User: The target is a YqgE/AlgH family protein: MNPEEATPDHSIDLHGQLLLADPTLRDGLFCRSVVLLAEHSATNGAFGLVLNQPTGHVVGDLLKDEVFLPLRKVPVHQGGPVAQEQLTFSAFWWNHEKGSLRWSIRISAEDAIAHSQRPGTLVRAFIGYSGWSPGQLENELRSHSWITTKPDPTLLGKTHDKALWADVLRALSPFHRILAEAPEDPQMN
The starting minibinder is: MSIEEIRRSARYRLRWLFYRTKDKGVSDEEIIEALFYLYGFWLQYKEEFTEDLRELLEELKREAEQ

This is the structural model for those sequences.
């Protein structure tokens, strides 16, 4: 893709970090979201998957082909607003040697099955994804739309539902602990 | 929204934050700063409201200790 002049001074690389929606962000899908930022570059923009919005379905509810049978109990989450007609598989695990989260995104059913057999590996289906054009995430960071943090080893063992956002936010500092308690009340005046 | 309506809203939300964070290792200054962070449209009144809010925090501490 090349329609775009890179924004050369926006070279911060945040791949592998979590984006926590700022408590004041009122974008419907992203409100109180926790996004894993899987790709981030000055030239290609960013790609992420919302972790904490389960659809209530498992793969077996949506994909009936025999090839998906071993994945039938894999939870389906809303990954973001882009390409919501597409279901993809991703795998996540903690690399204990490097102390970092690792992932493979948009993997085949065969690869997802193989990953599901590895202890400690989380396999998840996503409908849609989150995308940012070059410079867009950087502008949102300057506008304080997101709080960033590195994942810790407990992330994959937590329940990835509405409570995740506050749980991760509380761990950052006493100040963020207070922010995590803010009401979602639309009458914030 | 009048300044008095804003003041009442600030006091209401401070009470909410106090009781949800009491005994969790947070300071008065952190609570007040978080309030203005969360409700940034009040920031222009920060100097006017801070003493009122600190007085309210002292009242709330006494309430909580009963």
């Amino acid at each position: 893709m090349n329609p775009e002049e890179a924004t050369p001074d926006h070279s911060i690389d945040l791949h592998g970090q979590l984006l926590l929606a700022d408590p004041t962000l009122r974008d419907g899908l992203f409100c109180r979201s926790v996004v894993l930022l899987a790709e981030h570059s000055a030239t290609n923009g960013a790609f992420g998957l919302v972790l904490n919005q389960p659809t209530g379905h498992v793969v077996g509810d949506l994909l009936k082909d025999e090839v998906f049978l071993p994945l039938r109990k894999v939870p389906v989450h809303q990954g973001g607003p882009v390409a919501q007609e597409q279901l993809t598989f991703s795998a996540f695990w903690w690399n204990h040697e490097k102390g970092s989260l690792r992932w493979s995104i948009r993997i085949s059913a065969e690869d997802a099955i193989a990953h599901s057999q590895r202890p400690g590996t989380l396999v998840r289906a996503f409908i849609g994804y989150s995308g940012w054009s070059p410079g867009q995430l950087e502008n949102e960071l300057r506008s304080h739309s997101w709080i960033t943090t590195k994942p810790d080893p407990t992330l994959l063992g937590k329940t990835h539902d509405k409570a995740l956002w506050a749980d991760v936010l509380r761990a950052l500092s006493p100040f963020h602990r207070i922010l995590a308690e803010a009401p979602e009340d639309p009458q914030m005046n | 929204m009048s300044i008095e309506e804003i003041r009442r809203s600030a006091r209401y939300r401070l009470r909410w934050l106090f009781y949800r964070t009491k005994d969790k290792g947070v300071s008065d200054e952190e609570i007040i700063e978080a309030l203005f962070y969360l409700y940034g449209f009040w920031l222009q009144y920060k100097e006017e409201f801070t003493e009122d809010l600190r007085e309210l925090l002292e009242e709330l501490k006494r309430e909580a200790e009963q």

Advisor: Every structure and binding outcome here comes from a model, and none is measured.

User: What happens with E to M at position 33 and Y to F at position 37, in the binder's second helix?

Advisor: Predicted binding is weaker, so the starting design remains the current lead. Binder E33 lies against target F175, while Y37 hydrogen-bonds to target D22 and touches F175 and L179. Phenylalanine lacks the hydroxyl for that bond, a plausible cost, but the variant has no reliable pose and either mutation could be responsible.

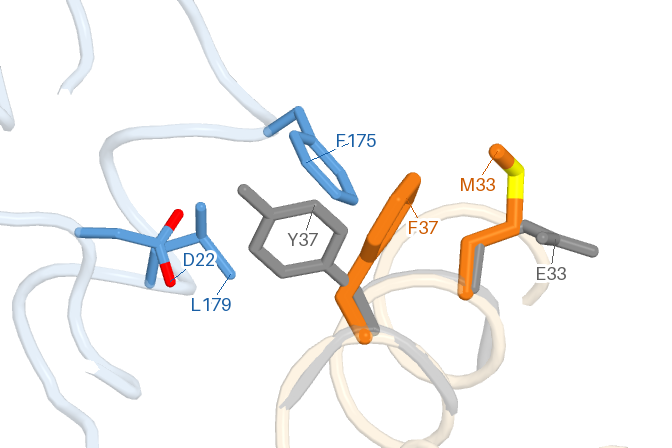
Y to F at 37 and E to M at 33, overlaid on the earlier pose near target D22, F175 and L179, with old side chains gray, new ones orange and target residues blue. These views use one predicted model apiece and draw its polar contacts as dashes; only those that persist from model to model count as bonds in the text.

User: How about A to K at position 34 with F to I at position 41?

Advisor: The pair is expected to hurt and is dropped. Binder A34 nestles against target F175 and I178, whereas F41 only grazes M188. The variant's placement is uncertain, but a long, charged lysine probably suits that hydrophobic spot poorly.

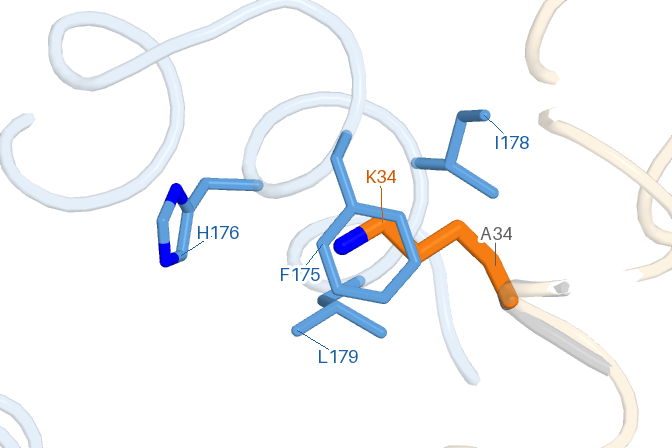
A to K at 34, overlaid on the earlier pose near target F175, I178 and L179.

User: And G to Y at position 25 with L to K at position 38?

Advisor: Predicted affinity falls, and the current lead stays. Binder G25, in a loop, hardly reaches the target, but L38 rests on target P23, L179 and A182. Burying a charge there may be costly, as may losing the loop's flexible glycine; no dependable pose settles it.

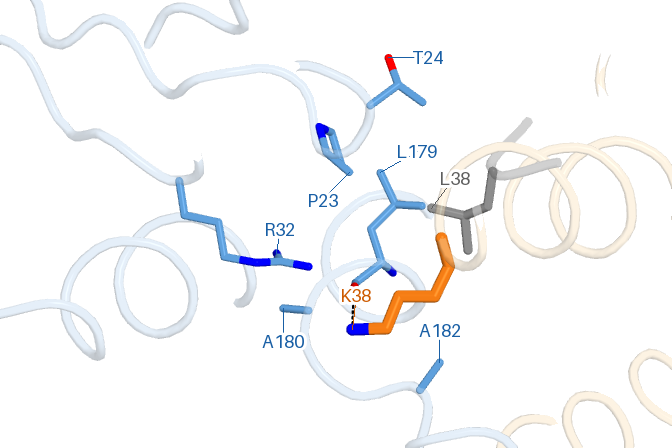
L to K at 38, near target P23, L179 and A182.

User: In the first helix, what about S to N at position 9 and W to R at position 16?

Advisor: Predicted binding is about the same, so neither is kept. Binder S9 only brushes the target's tail, while W16 touches target P183 and hydrogen-bonds to the E181 backbone. The variant cannot be placed reliably, so contacts do not explain the tie.

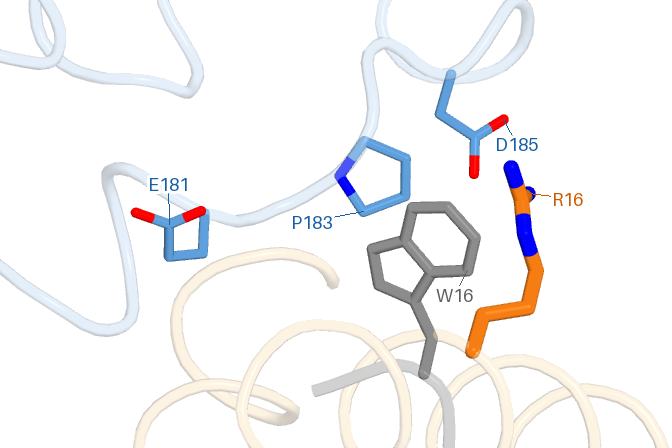
W to R at 16, near target E181, P183 and D185.

User: What of R to L at position 13, A to L at position 34 and L to V at position 38?

Advisor: The modelled interface deteriorates, and all are discarded. Binder R13 hydrogen-bonds to the backbone of target Q187, which a leucine side chain cannot do. Leucine at 34 may also crowd target F175 and I178, and valine at 38 may fall short of L179, though the new pose is uncertain.

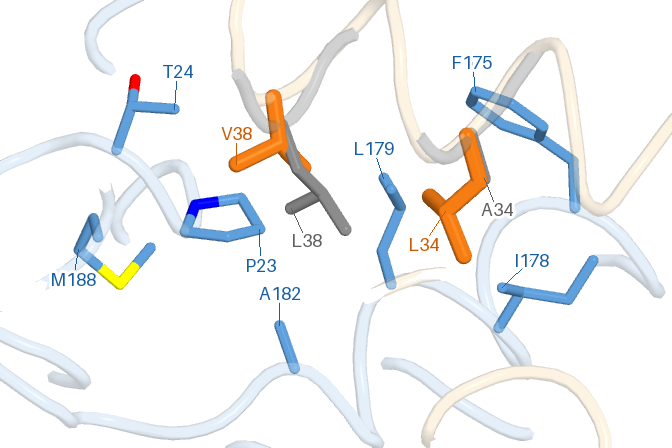
L to V at 38 and A to L at 34, overlaid on the earlier pose near target P23, F175, I178 and L179.

User: And S to A at position 9 with L to S at position 38?

Advisor: Predicted binding weakens, leaving the current lead in place. No trustworthy pose emerges. Since binder S9 has so little contact, the likelier cause is that small, polar serine cannot replace L38 against target P23, L179 and A182.

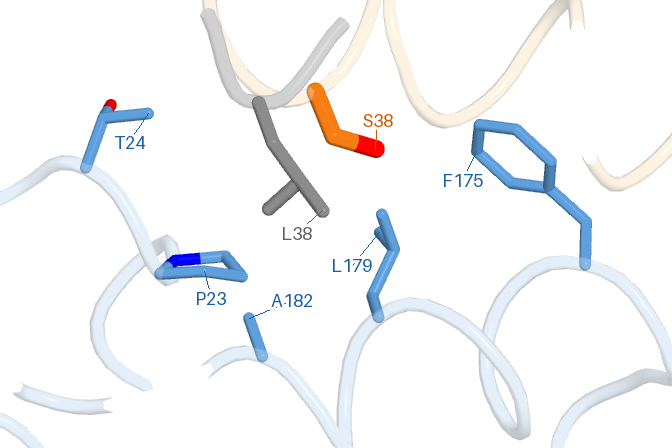
L to S at 38, overlaid on the earlier pose near target P23, L179 and A182.

User: What comes of E to D at position 30 and F to K at position 41?

Advisor: Predicted affinity rises, making this variant the current lead. Binder D30 skims target P174, F175 and I178 just as E30 does, and K41 trades a faint touch on target M188 for no consistent contact. These contacts do not explain the gain.

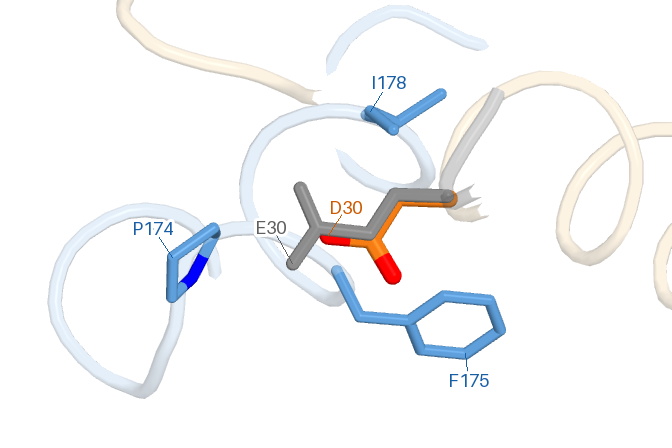
E to D at 30, near target P174, F175 and I178.

User: How do R to A at position 13 and V to E at position 26 fare?

Advisor: They are expected to help, and both join the current lead. In the binder's loop, E26 keeps valine's contact with target I178 and adds a salt bridge to R177. Binder A13 touches target P186, where arginine touches M188. The pose also shifts, bringing binder L17 onto target E181 and A182 and moving W16 away. Charge pairing may contribute, but so may the repositioning.

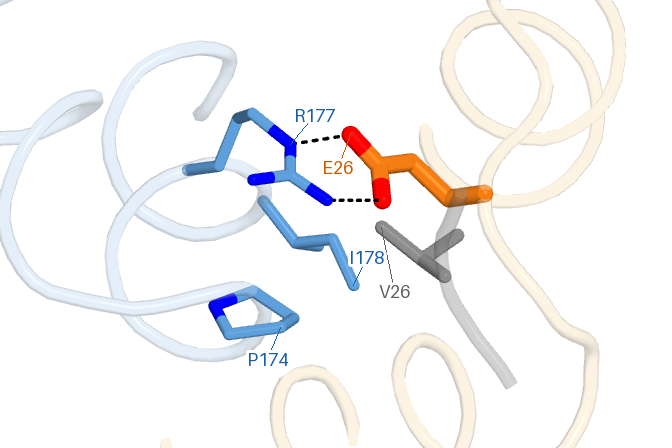
V to E at 26, near target P174, R177 and I178.

User: What about S to N at position 9 with Y to K at position 12?

Advisor: Predicted binding is stronger, and both are carried forward. Binder S9 merely touches target Q187, whereas the longer N9 also hydrogen-bonds to it, as does the backbone of binder I6. K12 gives up tyrosine's contact with target N189. Anchoring Q187 plausibly helps, although N9 brings no net gain in the earlier variant with R16.

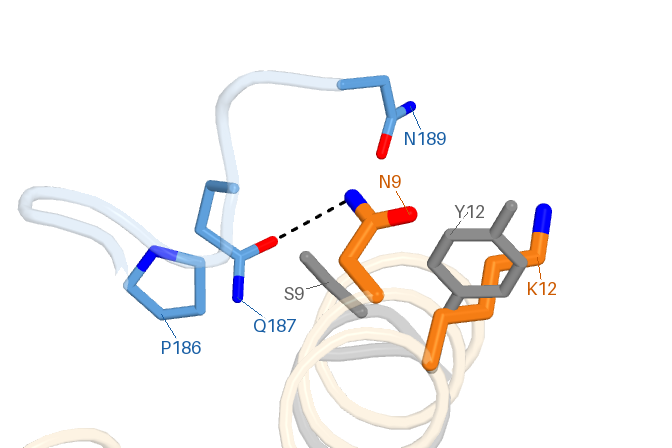
S to N at 9 and Y to K at 12, near target P186, Q187 and N189.

User: And N to S at position 9 with L to R at position 17?

Advisor: Predicted affinity falls sharply, so the current lead stands. Binder N9 supplies a hydrogen bond to target Q187, and L17 fits against target I178, E181 and A182. With no reliable pose, one can only infer that serine loses the bond and arginine disrupts the close packing.

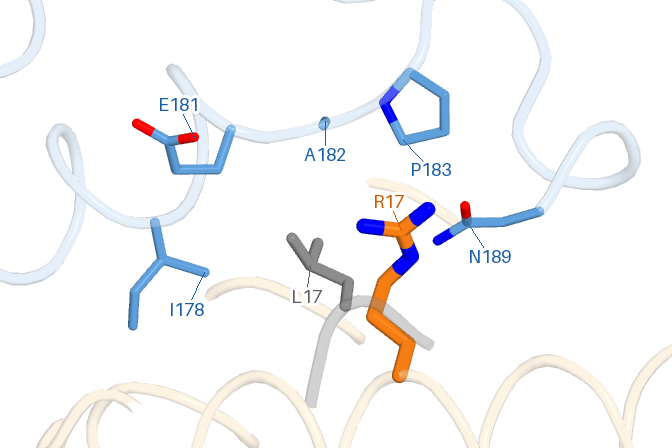
L to R at 17, near target I178, E181 and A182.

User: What happens with I to F at position 31, Y to E at position 37 and L to F at position 38?

Advisor: The modelled interface deteriorates badly, and none is kept. Binder I31 contacts target I178, and L38 contacts P23, L179 and A182, so larger rings may not fit. Glutamate at 37 would replace tyrosine's hydrogen bond to target D22 with a like charge. The pose is too uncertain to apportion blame.

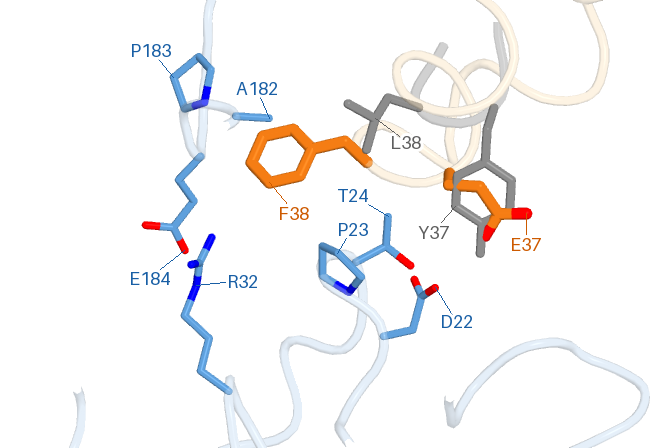
L to F at 38 and Y to E at 37, near target D22, P23 and A182.

User: How about N to R at position 9 and A to L at position 34?

Advisor: Predicted binding is much weaker, and the pair is set aside. Arginine may not reproduce binder N9's bond to target Q187, and leucine may be too large for A34's place against target F175 and I178. No dependable pose confirms either idea.

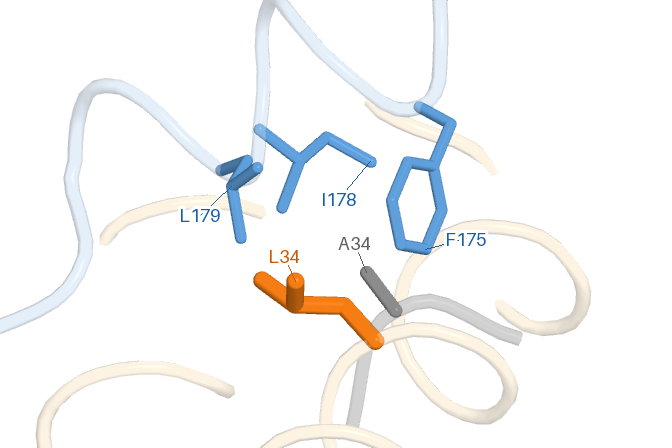
A to L at 34, near target F175, I178 and L179.

User: And W to K at position 16 with A to M at position 34?

Advisor: This is expected to hurt greatly, so the current lead is unchanged. Binder K16 loses tryptophan's contact with target P183. M34 keeps target F175 and I178 and also reaches L179, but the hydrogen bonds from binder I6 and N9 to target Q187 disappear. Extra bulk at 34 may unseat the binder, though the mutation at 16 could contribute.

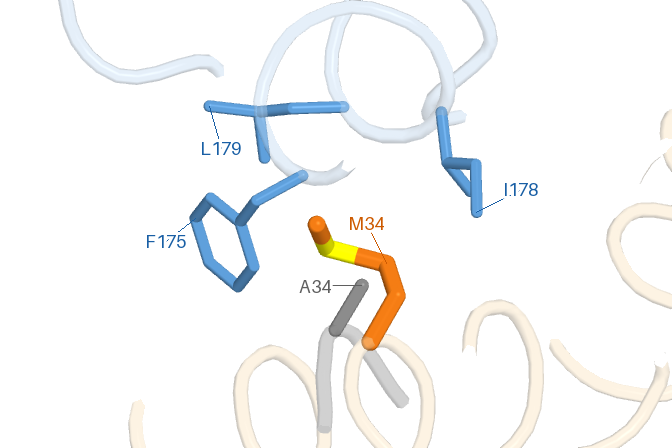
A to M at 34, near target F175, I178 and L179.

User: What about I to K at position 6, T to A at position 21 and K to M at position 24?

Advisor: The modelled interface improves, and this becomes the current lead. Binder K6 retains the backbone hydrogen bond to target Q187. A21 keeps threonine's contact with target I178 but not E181, and M24 lies against E181 in place of lysine's salt bridge. The contacts offer no clear reason, though alanine's preference for helices may help.

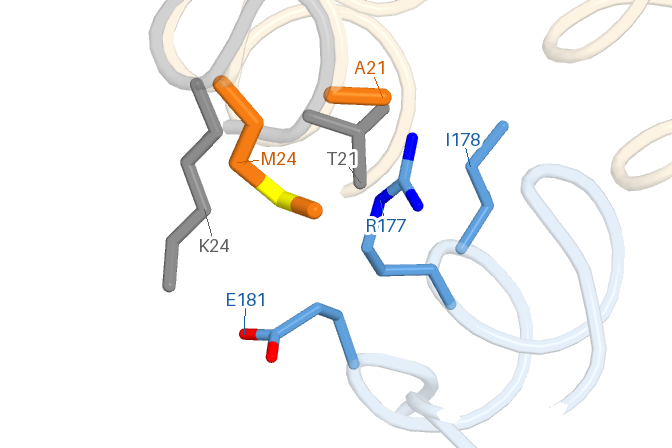
T to A at 21 and K to M at 24, near target R177, I178 and E181.

User: And I to E at position 3, F to E at position 36 and L to F at position 53?

Advisor: Predicted affinity is essentially unchanged, and the current lead stays. These binder positions, one in each helix, make no lasting target contact before or after, which probably explains the indifference.

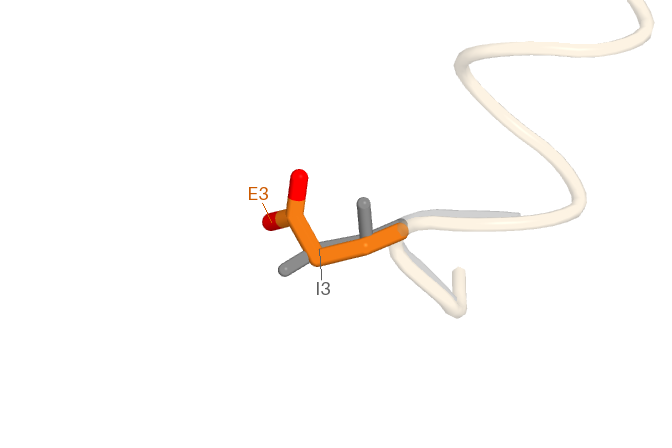
I to E at 3, with no target residue close enough to draw.

User: What of A to V at position 10 with E to D at position 33?

Advisor: Predicted binding holds level, so neither is adopted. Binder V10 sits against target P186, which alanine only grazes, and D33 touches target F175 as glutamate does. Binder W42 gains target A182, but K6 loses its bond to Q187, so the changes may cancel.

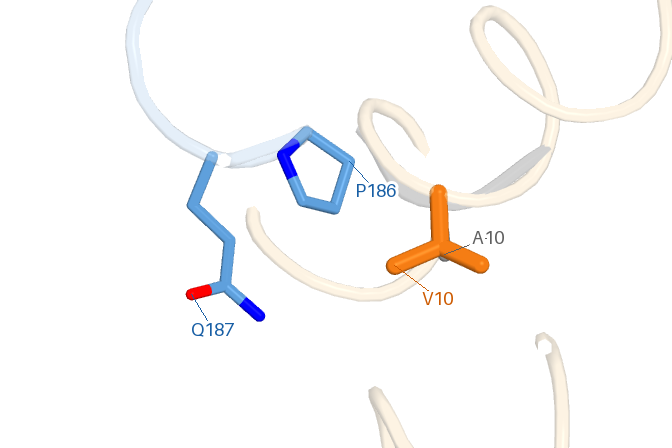
A to V at 10, near target P186 and Q187.

User: Which design is best overall?

Advisor: The variant that introduces K6, A21 and M24, which also carries N9, K12, A13, E26, D30 and K41. Its modelled interface is confident, and its predicted binding is far stronger than the start's. Its sequence is: MSIEEKRRNARKALRWLFYRAKDMGESDEDIIEALFYLYGKWLQYKEEFTEDLRELLEELKREAEQ

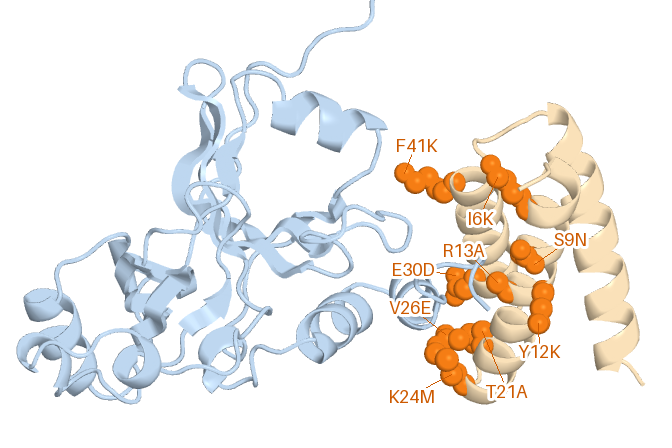
The final complex, with the target pale blue, the binder pale orange and side chains that differ from the start as orange spheres.

User: What does this target want from a binder?

Advisor: The predictions favor close hydrophobic packing on target F175, I178, L179, A182 and P23, supplied by binder L17, A21, I31, A34 and L38. Binder Y37 adds a ring and a hydrogen bond to target D22.

Around that core, they favor polar partners: binder E26 for target R177, R20 for E181, and N9 and the backbone at 6 for Q187. In the final model, binder K41 also hydrogen-bonds to the backbone of target S143 and H144, while W42 rests on T24, P183 and P186.

They disfavor anything larger than alanine at binder position 34, replacing L38 or Y37, and arginine at 17. Every variant changes several residues at once, so these preferences for individual positions remain inferences.